Substitutions in a nanobody directed at a Chloroflexota ferredoxin-type protein

The target, a 4Fe-4S ferredoxin-type domain-containing protein from Chloroflexota: MSPLSARTDVPRIDDDRCRCCRRCLAAQTCRYHAFIRFDREEPPVIDAARCGGCRICIPACPFDAVLPPNGRDLPPW

The starting binder, a 122-residue nanobody numbered sequentially along its chain: QVQLVESGGGLVQAGGSLRLSCAASGRDFIPITMGWFRQAPGKERDIVAAINLIIGLTYYADSVKGRFTISRDNAKNTVYLQMNSLKPEDTAVYYCNAHGYDYPNYNYRKSWGQGTQVTVSS

The site spanned helices and loops of the target, with a largely nonpolar stretch from Ile56 to Phe63, a neighboring patch around Leu25, Gln28 and Thr29, and charges at Arg19 and Asp64. The binder's CDR1 and CDR3 met the nonpolar stretch, CDR2 covered the patch, and its Asp46 and Lys110 paired with target Arg19 and Asp64, respectively. All structures and binding changes here came from computation, not from experiment. Each design added substitutions to the best design so far and was compared with it.

Under tyrosine 59 to serine, tyrosine 101 to histidine and tyrosine 106 to phenylalanine, predicted affinity fell sharply. No reliable complex could be modelled. In CDR2, Tyr59 had covered target Cys21, Leu25 and Phe63, whereas the two CDR3 tyrosines had made little or no contact. Losing the ring at 59 was therefore the likeliest cause, though it was not isolated. The starting design stayed.

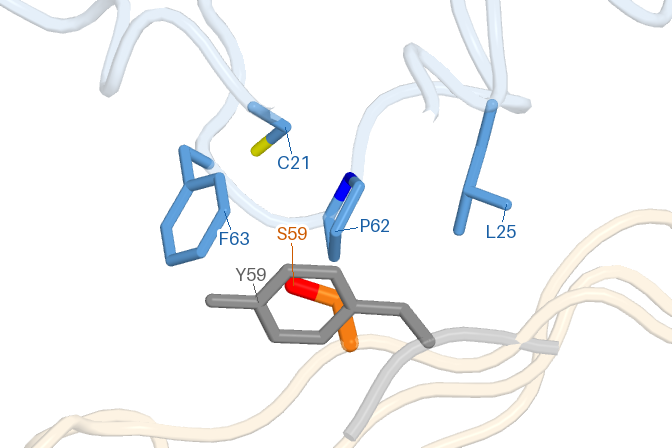
Tyrosine 59 to serine near target Cys21, Leu25, Pro62 and Phe63, with the old side chain gray, the new one orange and target residues blue. The close-ups each come from a single predicted structure, whose polar contacts are dashed; the discussion ignores those that don't recur across predictions.

In the presence of isoleucine 55 to threonine and histidine 99 to arginine, modelled binding appeared unaffected. In CDR3, Arg99 lay against target Pro59 and Pro62 as histidine had, and added a salt bridge to target Asp64. In CDR2, the smaller Thr55 let go of target Gln28 and Thr29, and CDR1 lost hold of target Ala60. Gains and losses may have cancelled, and neither substitution was kept.

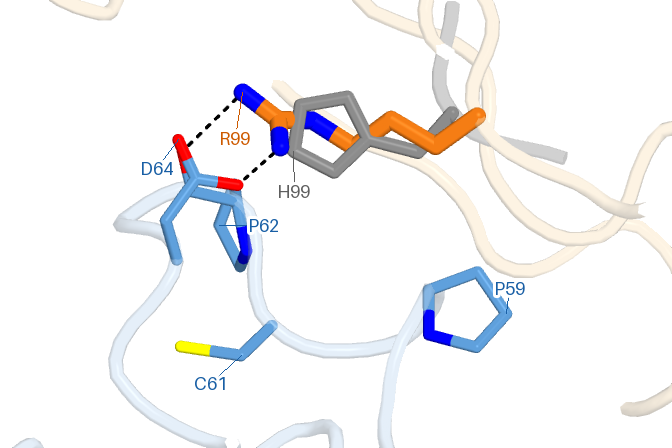
Histidine 99 to arginine beside target Pro59, Cys61, Pro62 and Asp64.

The variant with threonine 33 to serine, histidine 99 to methionine and tyrosine 106 to leucine was predicted to bind about as well as the starting design, and was set aside. Ser33 in CDR1 kept a hydrogen bond to the target backbone at Pro59 but not at Ala60. Met99 covered both target prolines without bonding to Cys61, and Leu106 stayed clear. New contacts of binder Tyr101 and Tyr108 with target Arg55 and Pro75 may have compensated.

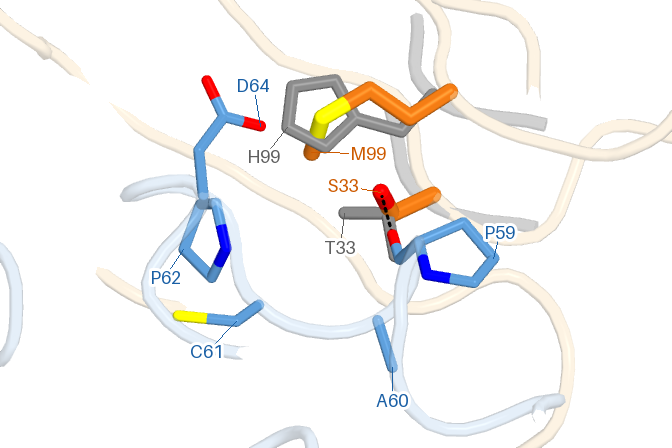
Histidine 99 to methionine and threonine 33 to serine near target Pro59, Ala60, Pro62 and Asp64.

Under tyrosine 59 to tryptophan and histidine 99 to valine, predicted affinity held steady. Trp59 still covered target Leu25 and Phe63, though not Cys21, suggesting that another aromatic ring could serve. The short Val99 reached only target Pro59, and the contacts did not explain why this cost so little. Neither was carried forward.

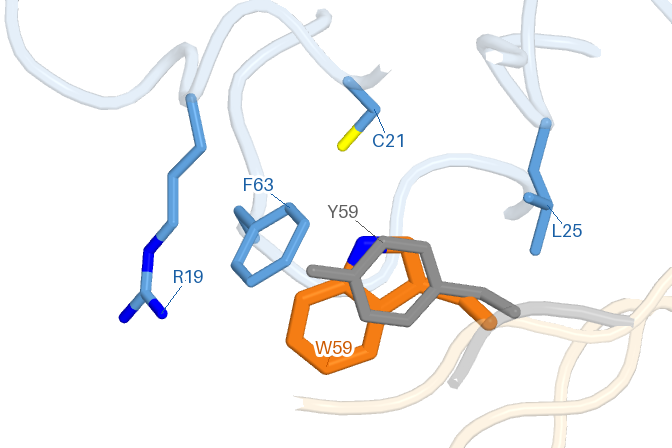
Tyrosine 59 to tryptophan near target Arg19, Cys21, Leu25 and Phe63.

In the presence of asparagine 52 to leucine, tyrosine 59 to histidine and arginine 109 to asparagine, modelled binding appeared enhanced. In CDR2, Leu52 replaced a hydrogen bond to target Thr29 with nonpolar contact, which may have suited that helical patch. His59 retained only target Cys21, and position 109 in CDR3 stayed off the target. With other contacts also lost, the gain had no clear structural explanation. This became the best design so far.

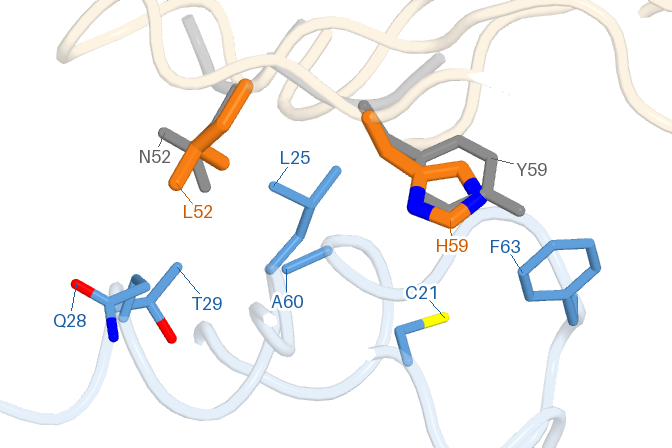
Tyrosine 59 to histidine and asparagine 52 to leucine near target Cys21, Leu25, Thr29 and Phe63.

The variant with histidine 59 to tyrosine, histidine 99 to arginine and tyrosine 108 to histidine was expected to bind more avidly than the best design so far, and replaced it. The restored Tyr59 regained target Phe63. Arg99 turned a hydrogen bond with target Asp64 into a salt bridge while still covering the prolines, and His108 in CDR3 preserved contact with target Ile58 and Pro59. Binder Leu52 also reached target Leu25. Fuller nonpolar coverage and charge pairing plausibly shared the credit.

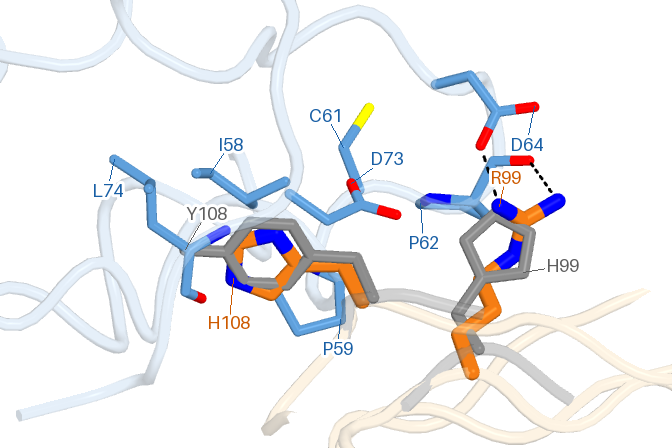
Tyrosine 108 to histidine and histidine 99 to arginine near target Ile58, Pro59, Pro62 and Asp64.

Under aspartate 28 to threonine, proline 31 to isoleucine and glycine 100 to glutamine, predicted affinity went up, and all three were kept. The two CDR1 positions made no lasting contact before or after, and position 100 in CDR3 only grazed target Pro59. The effect was probably indirect, perhaps through loop shape. Binder Tyr59 gained a hydrogen bond to target Arg19, Arg99 gained one to the target Cys61 backbone, and Tyr101 shifted its backbone bonding from target Arg55 and Ile56 to Cys54.

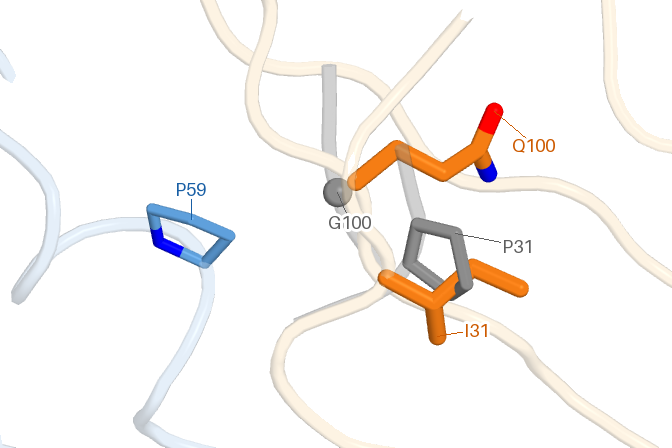
Glycine 100 to glutamine and proline 31 to isoleucine, shown with target Pro59.

In the presence of alanine 50 to lysine, arginine 99 to lysine and tyrosine 106 to histidine, modelled binding appeared greatly diminished. No trustworthy arrangement emerged. Ala50 in CDR2 had sat against target Pro62, where a long, charged side chain would probably be hard to accommodate. Lys99 kept the charge but lacked arginine's broad hydrogen-bonding group, and Tyr106 had been peripheral. All three were dropped.

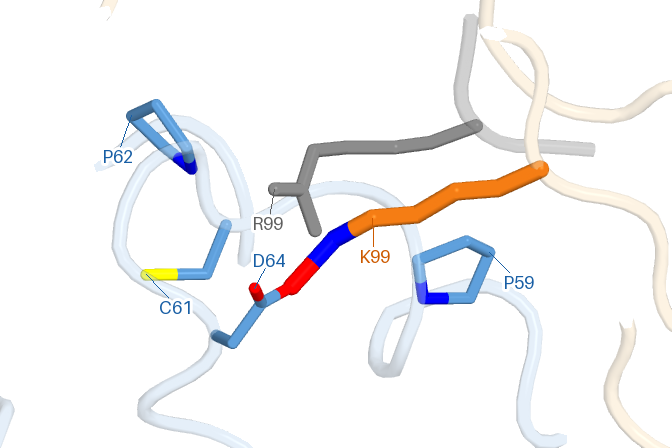
Arginine 99 to lysine beside target Pro59, Cys61, Pro62 and Asp64.

The variant with isoleucine 55 to histidine, arginine 99 to histidine and asparagine 107 to glutamate was predicted to bind far less avidly than the best design so far, and was discarded. His55 added a backbone hydrogen bond at target Gln28, but His99 gave up the salt bridge to target Asp64. Glu107 in CDR3 stayed off the target, and binder Tyr101 slipped from target Cys54. The lost charge pair may have mattered, although histidine had served at 99 in earlier designs.

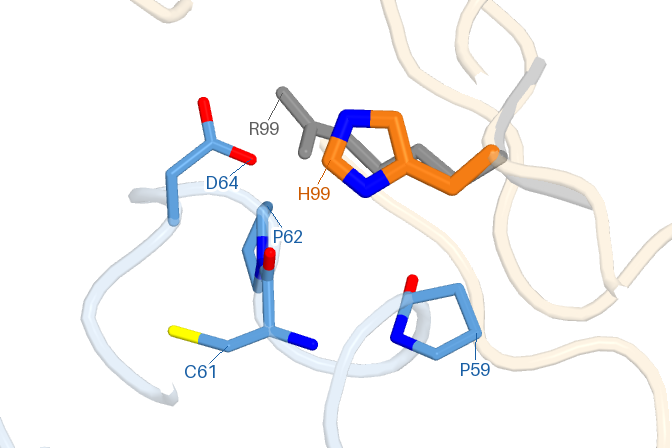
Arginine 99 to histidine beside target Pro59, Cys61, Pro62 and Asp64.

Under threonine 33 to alanine, leucine 57 to proline and arginine 99 to valine, predicted affinity dropped steeply. The binder could not be placed with confidence. Gone were the hydroxyl that had bonded to target Ala60, the CDR2 leucine that had covered target Arg23, Leu25 and Gln28, and the arginine paired with target Asp64. Since valine at 99 had been tolerated earlier, the other substitutions or their combination seemed more suspect. None was kept.

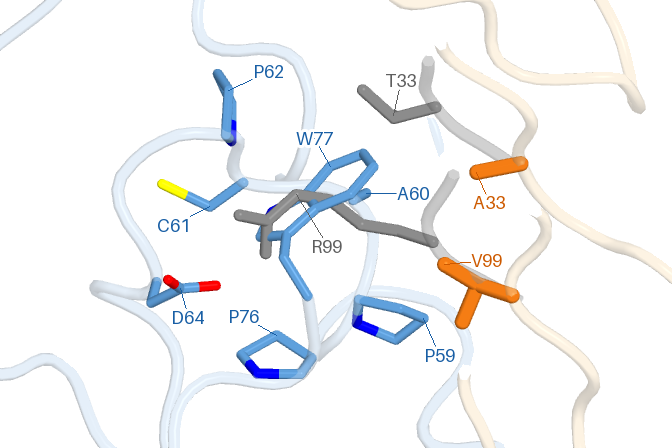
Arginine 99 to valine and threonine 33 to alanine near target Pro59, Ala60, Pro62 and Asp64.

In the presence of isoleucine 55 to glutamine and tyrosine 106 to methionine, modelled binding appeared stronger. Gln55 maintained contact with target Gln28, and the flexible Met106 settled against target Cys54, which tyrosine had only brushed. Binder Leu52 extended to target Gln28 and Ala60. This closer fit may have outweighed the loss of the hydrogen bond from Tyr59 to target Arg19. The pair formed the new best design so far.

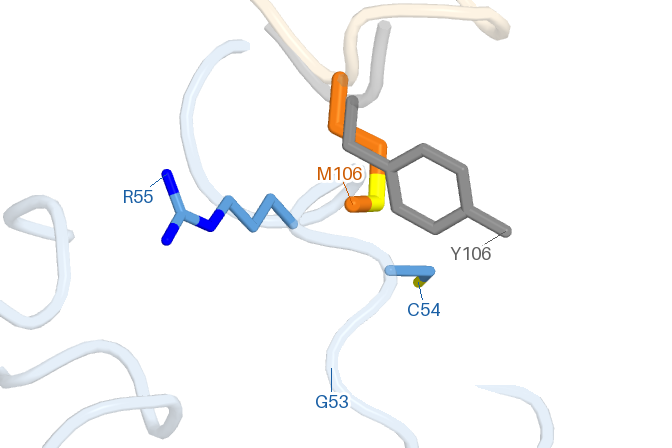
Tyrosine 106 to methionine beside target Gly53, Cys54 and Arg55.

The variant with proline 104 to tyrosine, methionine 106 to tyrosine and asparagine 107 to aspartate was expected to bind about as well as the best design so far. Tyr106 hydrogen-bonded to target Arg55 and rested on target Ile58 and Pro68, while positions 104 and 107 stayed clear. However, binder His108 left target Ile58 and Pro59, and Tyr101 also left Pro59. CDR3 seemed to have traded one set of contacts for another, and the design was not adopted.

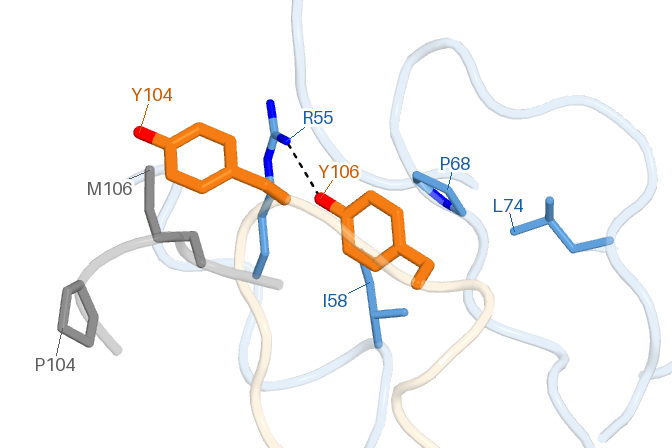
Methionine 106 to tyrosine and proline 104 to tyrosine near target Arg55, Ile58 and Pro68, with the old binder overlaid on the new pose.

Under isoleucine 32 to tryptophan and threonine 58 to leucine, predicted affinity went down substantially. Trp32 in CDR1 touched the same target Ile56, Pro59 and Ala60 as isoleucine had, and Leu58 in CDR2 remained marginal. However, binder Thr33 lost target Ala60, bonding to the Pro59 backbone instead, and binder Ala50 lost target Pro62. The bulky ring may have pushed its neighbors out of position. Both substitutions were dropped.

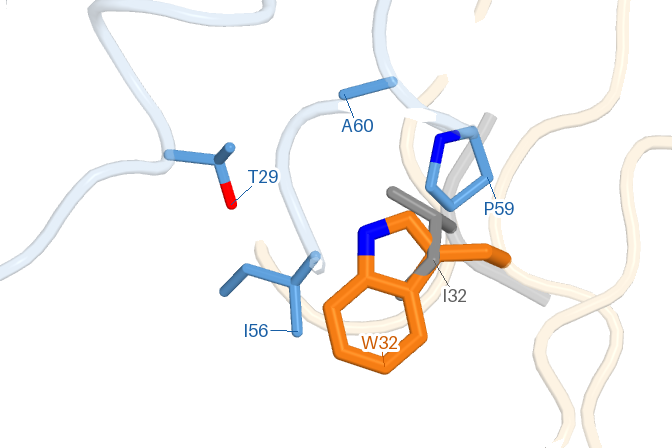
Isoleucine 32 to tryptophan near target Thr29, Ile56, Pro59 and Ala60.

In the presence of isoleucine 30 to proline, methionine 106 to tyrosine and asparagine 107 to aspartate, modelled binding appeared unchanged. Pro30 in CDR1 and Asp107 stayed away from the target. Tyr106 again rested on target Ile58 and Pro68, while binder His108 lost Ile58 and Tyr101 lost target Cys54 and Pro59. This looked like another even exchange, and nothing was carried forward.

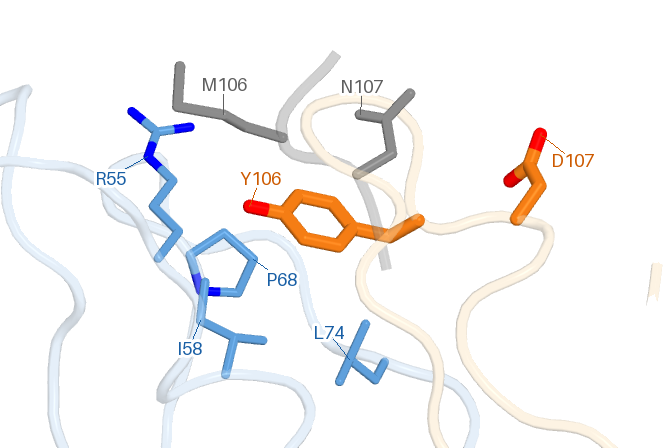
Methionine 106 to tyrosine and asparagine 107 to aspartate near target Arg55, Ile58 and Pro68, with the old binder overlaid on the new pose.

The variant with tyrosine 59 to arginine, arginine 99 to tyrosine and methionine 106 to serine was predicted to bind much less avidly than the best design so far. Its placement was uncertain. It removed the ring on target Cys21 and Phe63, a charge paired with target Asp64, and the methionine on target Cys54. Arg59 might also have been repelled by target Arg19. The causes could not be separated, and none of the three was retained.

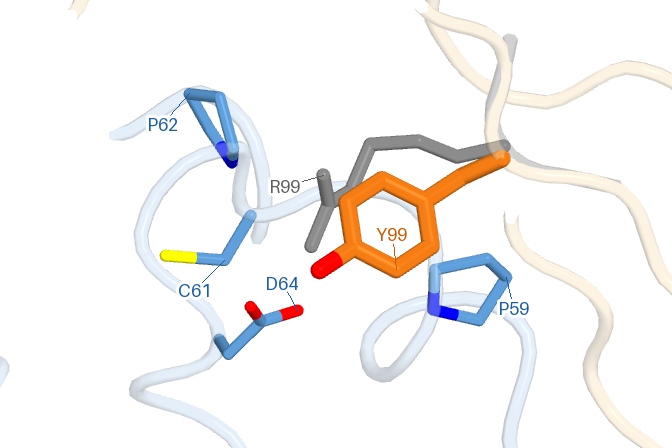
Arginine 99 to tyrosine near target Pro59, Pro62 and Asp64, with the variant overlaid on the earlier design's pose.

Under tyrosine 59 to leucine, arginine 99 to aspartate and lysine 110 to asparagine, predicted affinity fell heavily. No dependable complex was obtained. Both CDR3 partners of target Asp64 were removed, and Asp99 would probably have repelled it. Position 59 also lost its ring. The best design so far stood.

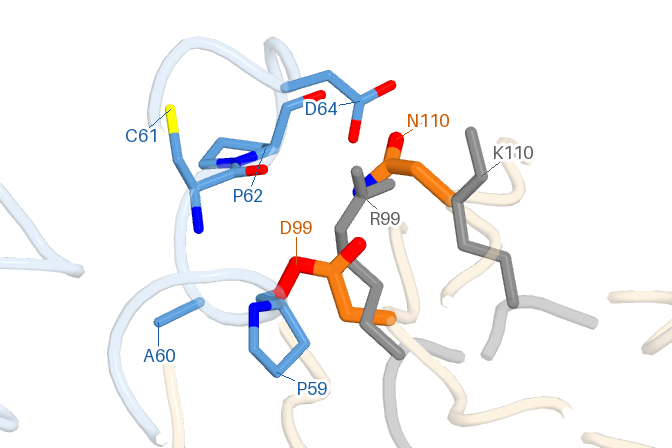
Arginine 99 to aspartate and lysine 110 to asparagine near target Pro59, Pro62 and Asp64.

In the presence of threonine 33 to isoleucine, leucine 52 to tyrosine and leucine 57 to phenylalanine, modelled binding appeared much weaker. Ile33 could not hydrogen-bond to the target Ala60 backbone, although Tyr52 now did. Tyr52 lost target Gln28, Phe57 lost target Arg23, and binder Ile32 came away from target Ile56, Pro59 and Ala60. The larger CDR2 rings may have levered CDR1 off the surface. These were not kept.

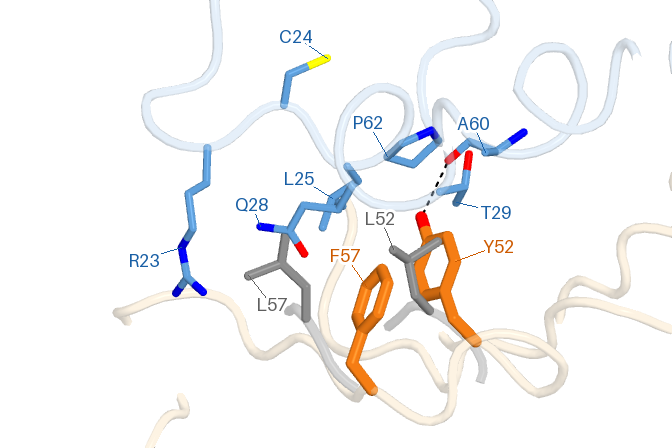
Leucine 52 to tyrosine and leucine 57 to phenylalanine near target Arg23, Leu25, Gln28, Thr29 and Ala60.

The best design overall was the one that introduced Gln55 and Met106. It also carried Thr28, Ile31, Leu52, Gln100, Arg99, His108 and Asn109, with tyrosine restored at 59. It had a confidently modelled interface and was predicted to bind far better than the start.

Its sequence: QVQLVESGGGLVQAGGSLRLSCAASGRTFIIITMGWFRQAPGKERDIVAAILLIQGLTYYADSVKGRFTISRDNAKNTVYLQMNSLKPEDTAVYYCNARQYDYPNMNHNKSWGQGTQVTVSS

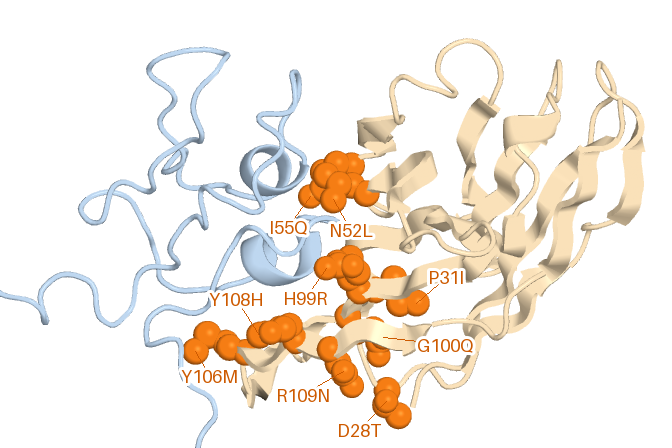
The final complex, with the target pale blue, the binder pale orange and side chains differing from the start as orange spheres.

The predictions favored close, moderately sized side chains around target Pro59, Ala60 and Pro62: binder Ile32, a hydroxyl at 33, a small Ala50 and Ile47 from the framework. On the target's Leu25 to Thr29 patch, they favored leucines at binder 52 and 57, with glutamine at 55. Binder position 59 did best with a ring over target Cys21 and Phe63, as every design without one fared far worse. Target Asp64 was best served by binder Arg99 and Lys110, and target Arg19 was paired with binder Asp46. Binder Tyr101, Met106 and His108 covered the target edge from Cys54 to Pro59, where alternative contacts brought no net gain.

The predictions argued against added bulk at binder 32 or 50, aromatic rings together at 52 and 57, loss of the hydroxyl at 33, proline at 57 and negative charge facing target Asp64. Since substitutions always came in groups, each of these preferences remained an inference.